User: The target is a TNase-like domain-containing protein from Alphaproteobacteria, and the binder is a nanobody. How does the starting design sit?

Target: MIRTMAGATIAALAVAGLATTAAARRYQPPSSPLPIAATTGVPTSIHDGDTFRFGKLRVRVWGIDAPELETQFGPAARAQLVQLVADRRVTCRDTGKRNHDRIVAQCWNWQGIDLAAAMTRTGWAVNWSTFSHGRYLADQQAAQRERRGVFAYGVQPWR

Starting design: QVQLVESGGGLVQAGGSLRLSCAASGRTSSINPMGWFRQAPGKERESVAAIFTIGGSTHYADSVKGRFTISRDNSKNTVYLQMNSLKPEDTAVYYCAAQTLILTGGVDVRRYWGQGTQVTVSS

This is the structural model for those sequences.
């Protein structure tokens, strides 16, 4: 009586509804809070030459490495990114990779300029081959040939 | 387009001082950085000092640290190079330089040079 009463009541009402409800609940996306394909907005802050925010969302620009803010060239690299963004819309595509609490994304300014390419071509960031597979190497080589950015003044502590 | 005009070069005895000026005109809003290079006879052009548009940070070649000071006026269109304790090795043509980023039709990075000003340090 005890097992039959509890099992019959719950199973009978929940079988069709529970299966449908359970499937819907279990179909929810995983725990990752990633933006879905692309995020467009005006950056709320720019931390350094390769990191900025859309509100609470921290974005690491994919494929490049810029001098850290506290190093001699960090403020110049940050300033270059500020000029590229110009307080206008930036569109980012999430690569799916993470760096601590930052999404790693390819980003374009409001004119469609690839931020990584421009930062590299000005000489205020370098191609990070491990992640970019050489995508920005030509931009870096142009900056080296023309002695732009860091390549004009010799390498100082980067980190 | 940016135009750079240097002034303040000349002949000075060792231990003396000179102050170079560089006035920028034209599309100056995208300059980052602005600074000085020099070229002695038979040598490659080398960086001397730079000042960065935002934050005002500076960079100096090791050979001039402690003797030369780069600065910018309130307009941010003119930079100065104060050269103290001058040595014969400082004899060179000094060039003002500016790097710009122009985004019309793509990423266009340009470097502009002044015509140069002679600095001669006699012993």
């Amino acid at each position: 009586m005890i097992r039959t009463m509890a099992g019959a009541t719950i199973a009978a009402l929940a079988v069709a509804g529970l299966a449908t409800t359970a499937a819907a609940r279990r179909y929810q996306p995983p725990s990752s809070p990633l933006p879905i394909a692309a995020t467009t907005g005006v950056p709320t802050s720019i931390h350094d030459g390769d990191t900025f925010r859309f509100g609470k969302l921290r974005v690491r620009v994919w494929g490049i490495d810029a001098p850290e803010l506290e190093t001699q060239f960090g403020p110049a690299a940050r300033a270059q990114l500020v000029q590229l963004v110009a307080d206008r819309r930036v569109t980012c595509r999430d690569t799916g990779k993470r760096n601590h609490d930052r999404i790693v994304a390819q980003c374009w300014n409001w004119q469609g300029i690839d931020l990584a390419a421009a930062m590299t071509r000005t000489g205020w960031a370098v191609n990070w081959s491990t992640f970019s597979h050489g995508r920005y190497l030509a931009d870096q080589q142009a900056a080296q040939r023309e002695r732009r950015g860091v390549f004009a003044y010799g390498v100082q502590p980067w980190r | 387009q940016v135009q750079l005009v240097e002034s303040g070069g000349g002949l000075v005895q060792a231990g003396g001082s000179l102050r170079l000026s560089c006035a920028a005109s034209g599309r100056t809003s995208s300059i980052n950085p602005m600074g000085w290079f020099r070229q002695a006879p038979g040598k490659e052009r080398e960086s001397v000092a730079a000042i960065f548009t935002i934050g005002g940070s500076t960079h100096y070649a090791d050979s001039v640290k402690g003797r030369f000071t780069i600065s910018r006026d309130n307009s941010k269109n003119t930079v100065y190079l104060q050269m103290n304790s001058l040595k014969p090795e400082d004899t060179a043509v000094y060039y003002c330089a500016a790097q710009t980023l122009i985004l019309t039709g793509g990423v266009d990075v340009r470097r502009y040079w002044g015509q140069g000003t002679q600095v001669t340090v006699s012993s």

Reply: It covers several helices and nearby loops. With each chain numbered sequentially, the binder's CDR2 meets target Gln72, Phe73, Ala76, Ala79 and Trp124, while CDR3 reaches target Leu84, Ile113, Ala118, Thr122, Arg147 and Arg148. Framework Ser47 rests against target Tyr153. All structures and binding effects here are computed from models of the interface, not measured.

User: What happens to the binder with threonine in place of Gly55 and phenylalanine in place of Val107?

Reply: The predicted effect is positive, and this variant becomes the working design. Thr55 meets target Ala79 and Val82, where glycine made no lasting contact. Phe107 keeps valine's contacts with target Ile113 and Ala118 and adds Ala117 and Arg121. The binder also repositions. Both substitutions plausibly bury more nonpolar surface, but their contributions cannot be separated.

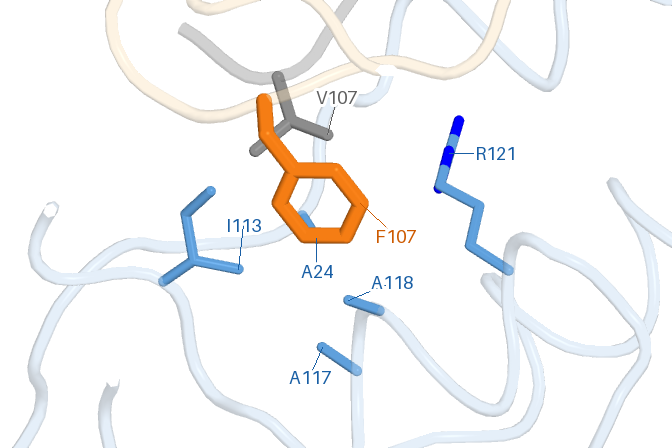
Phenylalanine (new, orange) in place of Val107 (old, gray, overlaid) near target Ile113, Ala117, Ala118 and Arg121 (blue). These views use one predicted model apiece and draw its polar contacts as dashes; the text goes by what most predictions agree on, which may be fewer bonds.

User: What about arginine in place of Leu101 and asparagine in place of Arg111?

Reply: The predicted effect is strongly negative, so the working design stays. Leu101 grazed target Gln80, Leu84 and Thr122, and Arg111 hydrogen-bonded to the backbone of target Glu146 and Arg147. The variant cannot be placed reliably, leaving its contacts unknown. A charge near that partly nonpolar patch may be unwelcome.

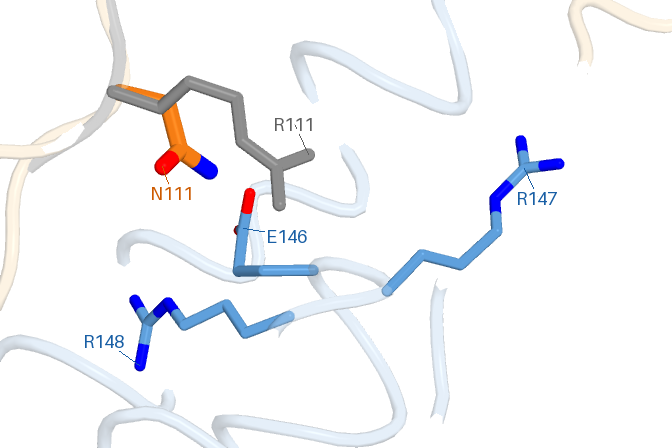
Asparagine in place of Arg111, overlaid on the earlier pose beside target Glu146, Arg147 and Arg148.

User: And glycine in place of Phe52, with lysine in place of Arg111?

Reply: This pair has a negative predicted effect and is dropped. Lysine preserves arginine's backbone hydrogen bonds, but glycine loses the ring's contacts with target Ala76, Ala79, Gln80 and Trp124, and the binder shifts. The missing ring is the likelier cause.

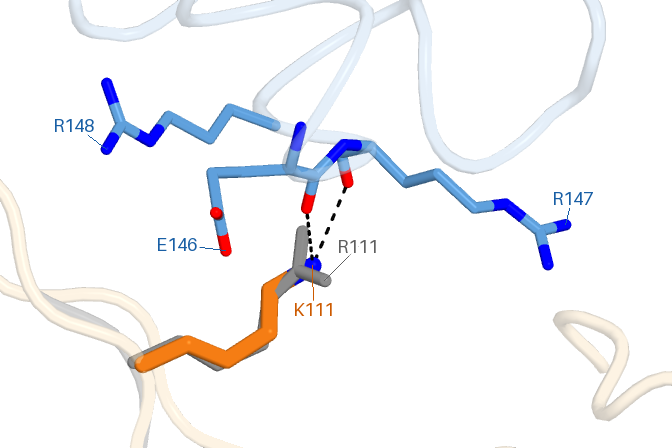
Lysine in place of Arg111, with the old binder overlaid, near target Glu146, Arg147 and Arg148.

User: What comes of methionine in place of Ile54, tyrosine in place of Ser57, isoleucine in place of Gln99 and lysine in place of Leu103?

Reply: The predicted effect is strongly positive, and all four enter the working design. Ile54 touched only target Gln83, whereas the longer Met54 also reaches Val82 and Ala86 and forms a backbone hydrogen bond with Gln83. Tyr57 lies against target Pro75 and Ala76, which serine only brushed. Lys103 keeps leucine's contacts with target Gln111 and Ile113 and hydrogen-bonds to the Gln111 backbone. Ile99 loses glutamine's faint contacts with target Thr122 and Arg148. The binder resettles, with its Asn32 now hydrogen-bonding to target Gln80. No single substitution can take the credit.

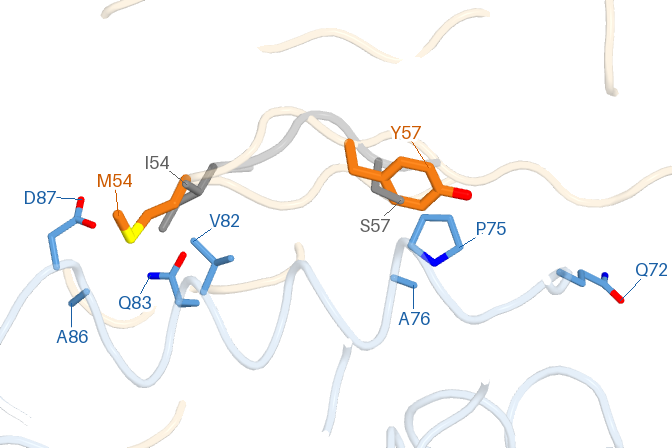
Methionine in place of Ile54 and tyrosine in place of Ser57, near target Pro75, Ala76, Val82, Gln83 and Ala86.

User: How does phenylalanine in place of Tyr57 fare?

Reply: Its predicted effect is negative, so tyrosine stays. Either ring contacts target Pro75 and Ala76, but the binder moves and its Asn32 loses the hydrogen bond to target Gln80. The local contacts do not explain why removing a hydroxyl does this.

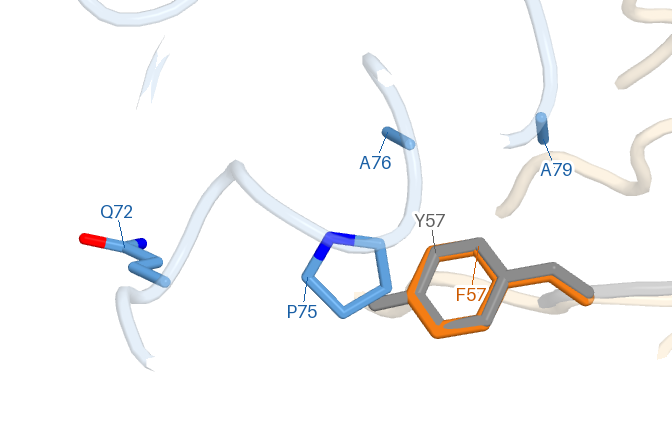
Phenylalanine in place of Tyr57 beside target Pro75 and Ala76.

User: And glutamate in place of Ile99?

Reply: The predicted effect is positive, and Glu99 joins the working design. Isoleucine had no stable partner, while glutamate forms a salt bridge with target Arg148, the probable source of the gain. Binder Asp62 also picks up a hydrogen bond to target Gln72.

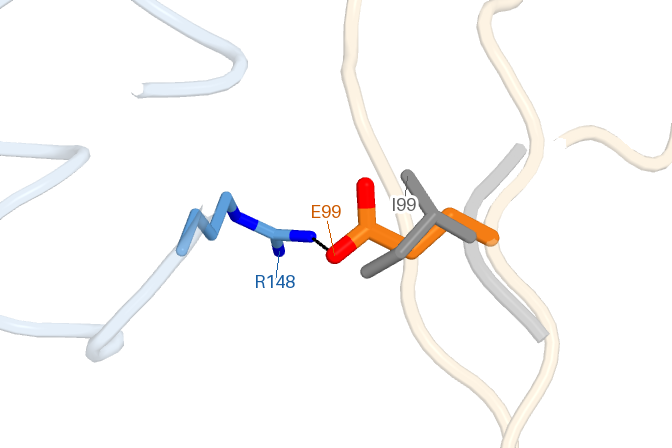
Glutamate in place of Ile99 beside target Arg148.

User: What does asparagine in place of Arg111 do alone?

Reply: The predicted effect is neutral, and arginine is retained. Asparagine trades the backbone hydrogen bonds to target Glu146 and Arg147 for a hydrogen bond to Arg148, and removes a positive charge from beside that arginine. These changes may cancel. This suggests Arg101 was the main problem in the earlier pair, although the background differs.

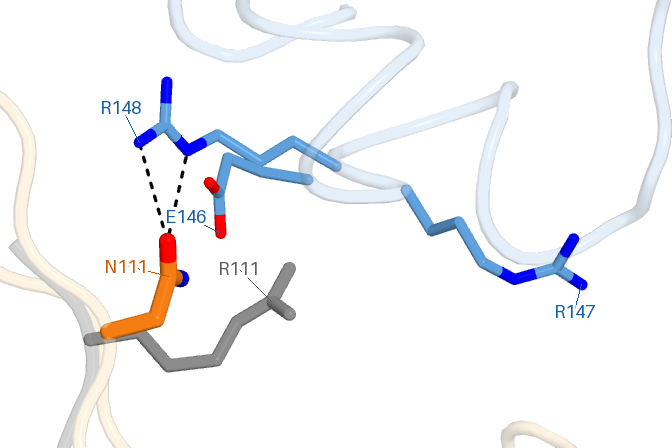
Asparagine in place of Arg111 near target Glu146, Arg147 and Arg148.

User: And leucine in place of Lys103?

Reply: Predicted binding is essentially unchanged, so lysine remains. Leucine loses the hydrogen bond to the target's Gln111 backbone but lies against Gln111 and Ile113. Either side chain seems adequate here.

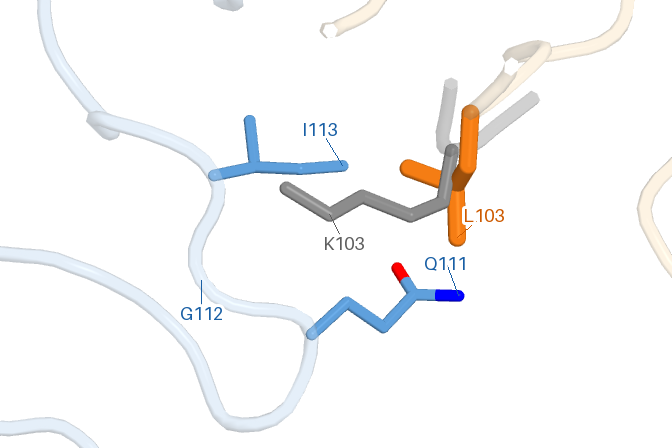
Leucine in place of Lys103 near target Gln111, Gly112 and Ile113.

User: What about aspartate in place of Asn32, isoleucine in place of Met54, aspartate in place of Tyr57 and glutamine in place of Arg111?

Reply: Together they have a large negative predicted effect, and none is kept. Asp32 loses the hydrogen bond to target Gln80, and Ile54 only skims Gln83, giving up methionine's broad contact. Asp57 touches target Pro75 and Ala79 instead of Pro75 and Ala76, while Gln111 of the binder lacks arginine's backbone hydrogen bonds. The binder shifts, and several losses probably add up.

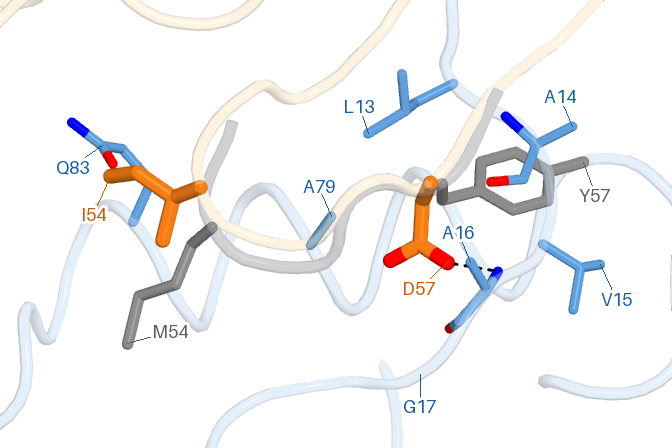
Aspartate in place of Tyr57 and isoleucine in place of Met54, with the old binder overlaid, near target Ala79 and Gln83.

User: And glycine in place of Thr55, with aspartate in place of Arg111?

Reply: The predicted effect is sharply negative, leaving the working design as it is. Glycine abandons target Ala79 and Val82. Aspartate swaps the backbone hydrogen bonds for a salt bridge with target Arg148, but the binder moves and loses hydrogen bonds to target Gln72, Gln83 and Arg148. Either substitution could be responsible.

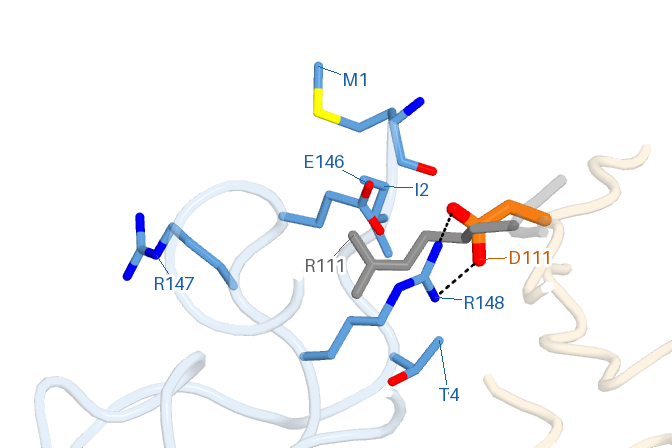
Aspartate in place of Arg111 near target Glu146, Arg147 and Arg148.

User: How about aspartate in place of Val109?

Reply: The predicted effect is negative, so valine stays. Valine contacts target Arg121, Thr122 and Arg148, with a backbone hydrogen bond to the last. Aspartate forms salt bridges with both arginines, but loses that bond and the Thr122 contact and sits near the like-charged target Glu146. Nonpolar fit seems to matter more here than charge pairing.

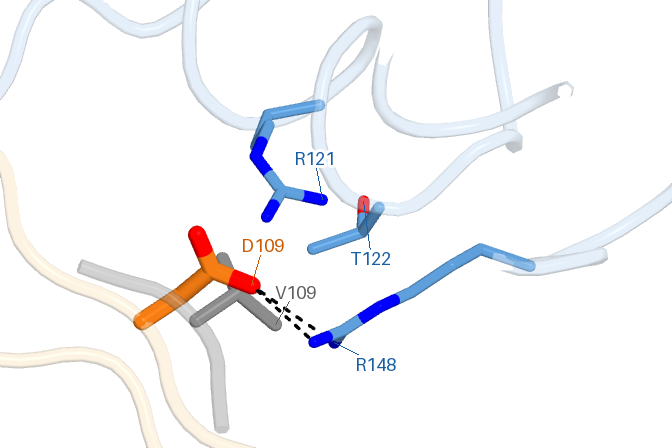
Aspartate in place of Val109 near target Arg121, Thr122 and Arg148.

User: And isoleucine in place of Leu101?

Reply: The prediction hardly moves, and leucine is kept. Light contacts with target Leu84, Ile113, Ala118 and Thr122 give way to a firmer one with Thr122 alone, apparently an even exchange.

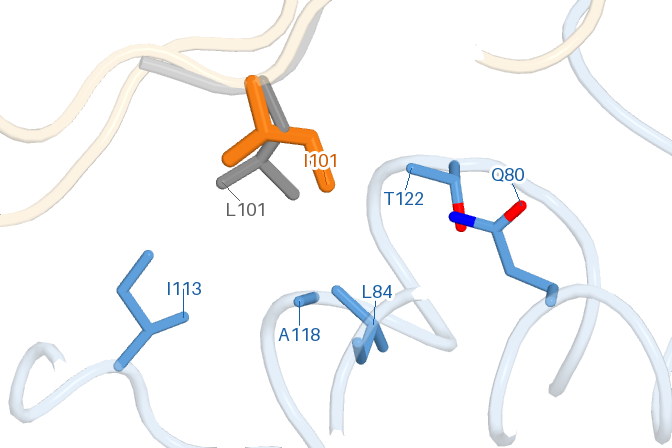
Isoleucine in place of Leu101 near target Leu84, Ile113, Ala118 and Thr122.

User: What does aspartate in place of Asn32 do by itself?

Reply: It has a negative predicted effect and is set aside. Aspartate still touches target Gln83 and gains a backbone hydrogen bond there, but the bond to Gln80 disappears, as do those from binder Thr53 and Met54 to Gln83. Asparagine's amide can donate hydrogen bonds, unlike a carboxylate, which may sustain this network.

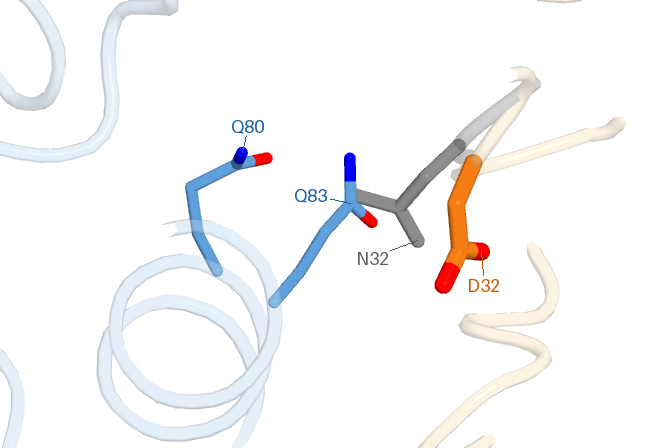
Aspartate in place of Asn32 beside target Gln80 and Gln83.

User: And valine in place of Phe52?

Reply: The predicted effect is negative, and phenylalanine remains. Valine reaches target Ala76 but not Ala79, Gln80 or Trp124, and binder Ser47 loses hold of target Tyr153. Valine is probably too small to span the site.

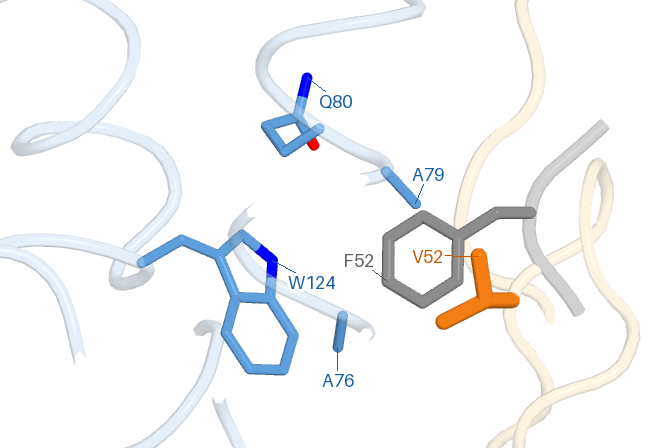
Valine in place of Phe52 near target Ala76, Ala79, Gln80 and Trp124.

User: What about leucine in place of Phe52 and phenylalanine in place of Leu101?

Reply: A strongly negative predicted effect rules this pair out. Phe101 sits more firmly than leucine against target Leu84, Ala118 and Thr122, but Leu52 retains only Ala79 of the ring's partners. That loss fits the other substitutions at 52, though Phe101 may also contribute.

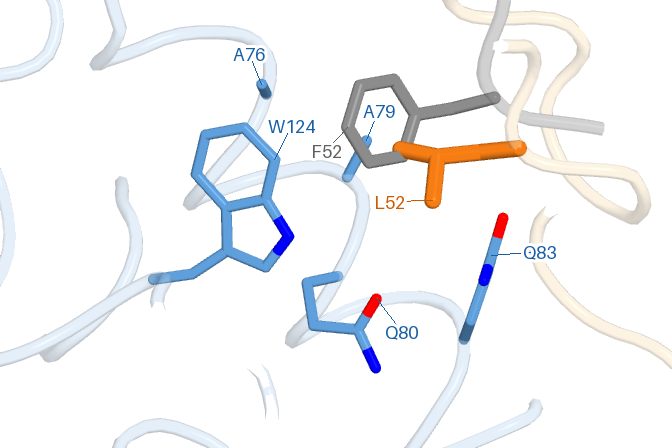
Leucine in place of Phe52 near target Ala76, Ala79, Gln80 and Trp124.

User: And isoleucine in place of Met54, glycine in place of Thr55, valine in place of Phe107 and asparagine in place of Arg111?

Reply: The predicted effect is heavily negative, so the working design stands. Ile54 keeps most of methionine's contacts, losing target Asp87. Gly55 loses target Ala79 and Val82, Val107 loses target Ile113 and Ala117, and the binder shifts. Asn111 again bonds to target Arg148. Since it was neutral alone, reduced packing at the other positions is the likelier cause.

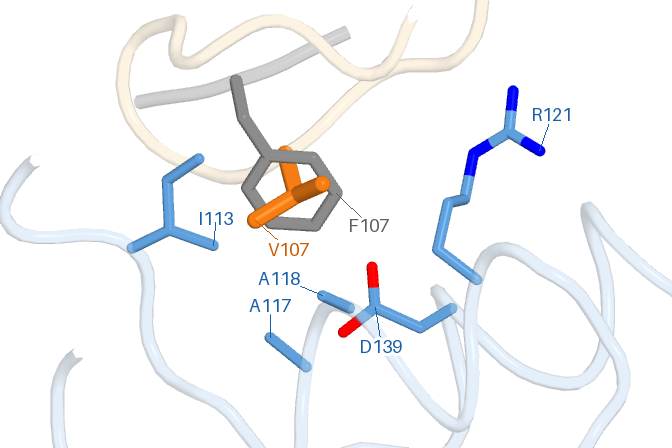
Valine in place of Phe107 near target Ile113, Ala117, Ala118 and Arg121.

User: How does alanine in place of Tyr57 fare?

Reply: The predicted effect is about neutral, and tyrosine stays. Alanine only brushes target Pro75 and Ala79, so the ring's contact with Pro75 and Ala76 appears dispensable. Why alanine is tolerated when phenylalanine is not remains unexplained.

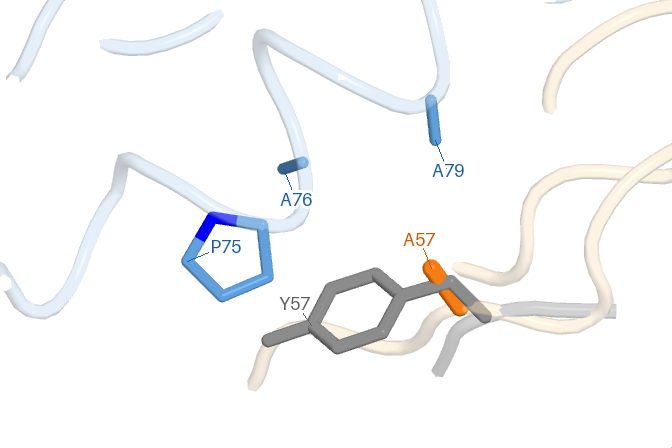
Alanine in place of Tyr57 near target Pro75, Ala76 and Ala79.

User: Which design comes out best overall?

Reply: The working design carrying Met54, Thr55, Tyr57, Glu99, Lys103 and Phe107. Its predicted binding is far better than the start's, and its interface is modelled with confidence.

Final design: QVQLVESGGGLVQAGGSLRLSCAASGRTSSINPMGWFRQAPGKERESVAAIFTMTGYTHYADSVKGRFTISRDNSKNTVYLQMNSLKPEDTAVYYCAAETLIKTGGFDVRRYWGQGTQVTVSS

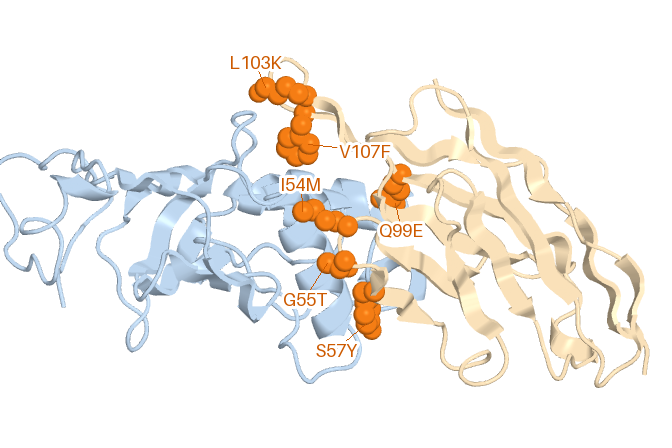
The final complex, with the target pale blue, the binder pale orange and side chains that differ from the start as orange spheres.

User: What does this target want from a binder?

Reply: The predictions favor broad nonpolar coverage of its helices, supported by a few polar links. Binder position 52 suits an aromatic ring spanning target Ala76, Ala79, Gln80 and Trp124. Met54 and Thr55 around target Val82, and Phe107 against target Ile113 and Ala118, also look useful, though each is assessed only in combinations. Position 32 prefers a neutral amide by target Gln80, position 99 an acid facing target Arg148, and position 109 a compact nonpolar side chain by target Thr122.

There is some latitude elsewhere: tyrosine or alanine at 57, leucine or isoleucine at 101, lysine or leucine at 103, and arginine or asparagine at 111. The predictions argue against shrinking Phe52, putting aspartate at 32 or 109, phenylalanine at 57, and probably glycine at 55 or arginine at 101. A new salt bridge is favored where it fills a vacancy, as at 99, but not where it displaces a good fit, as at 109.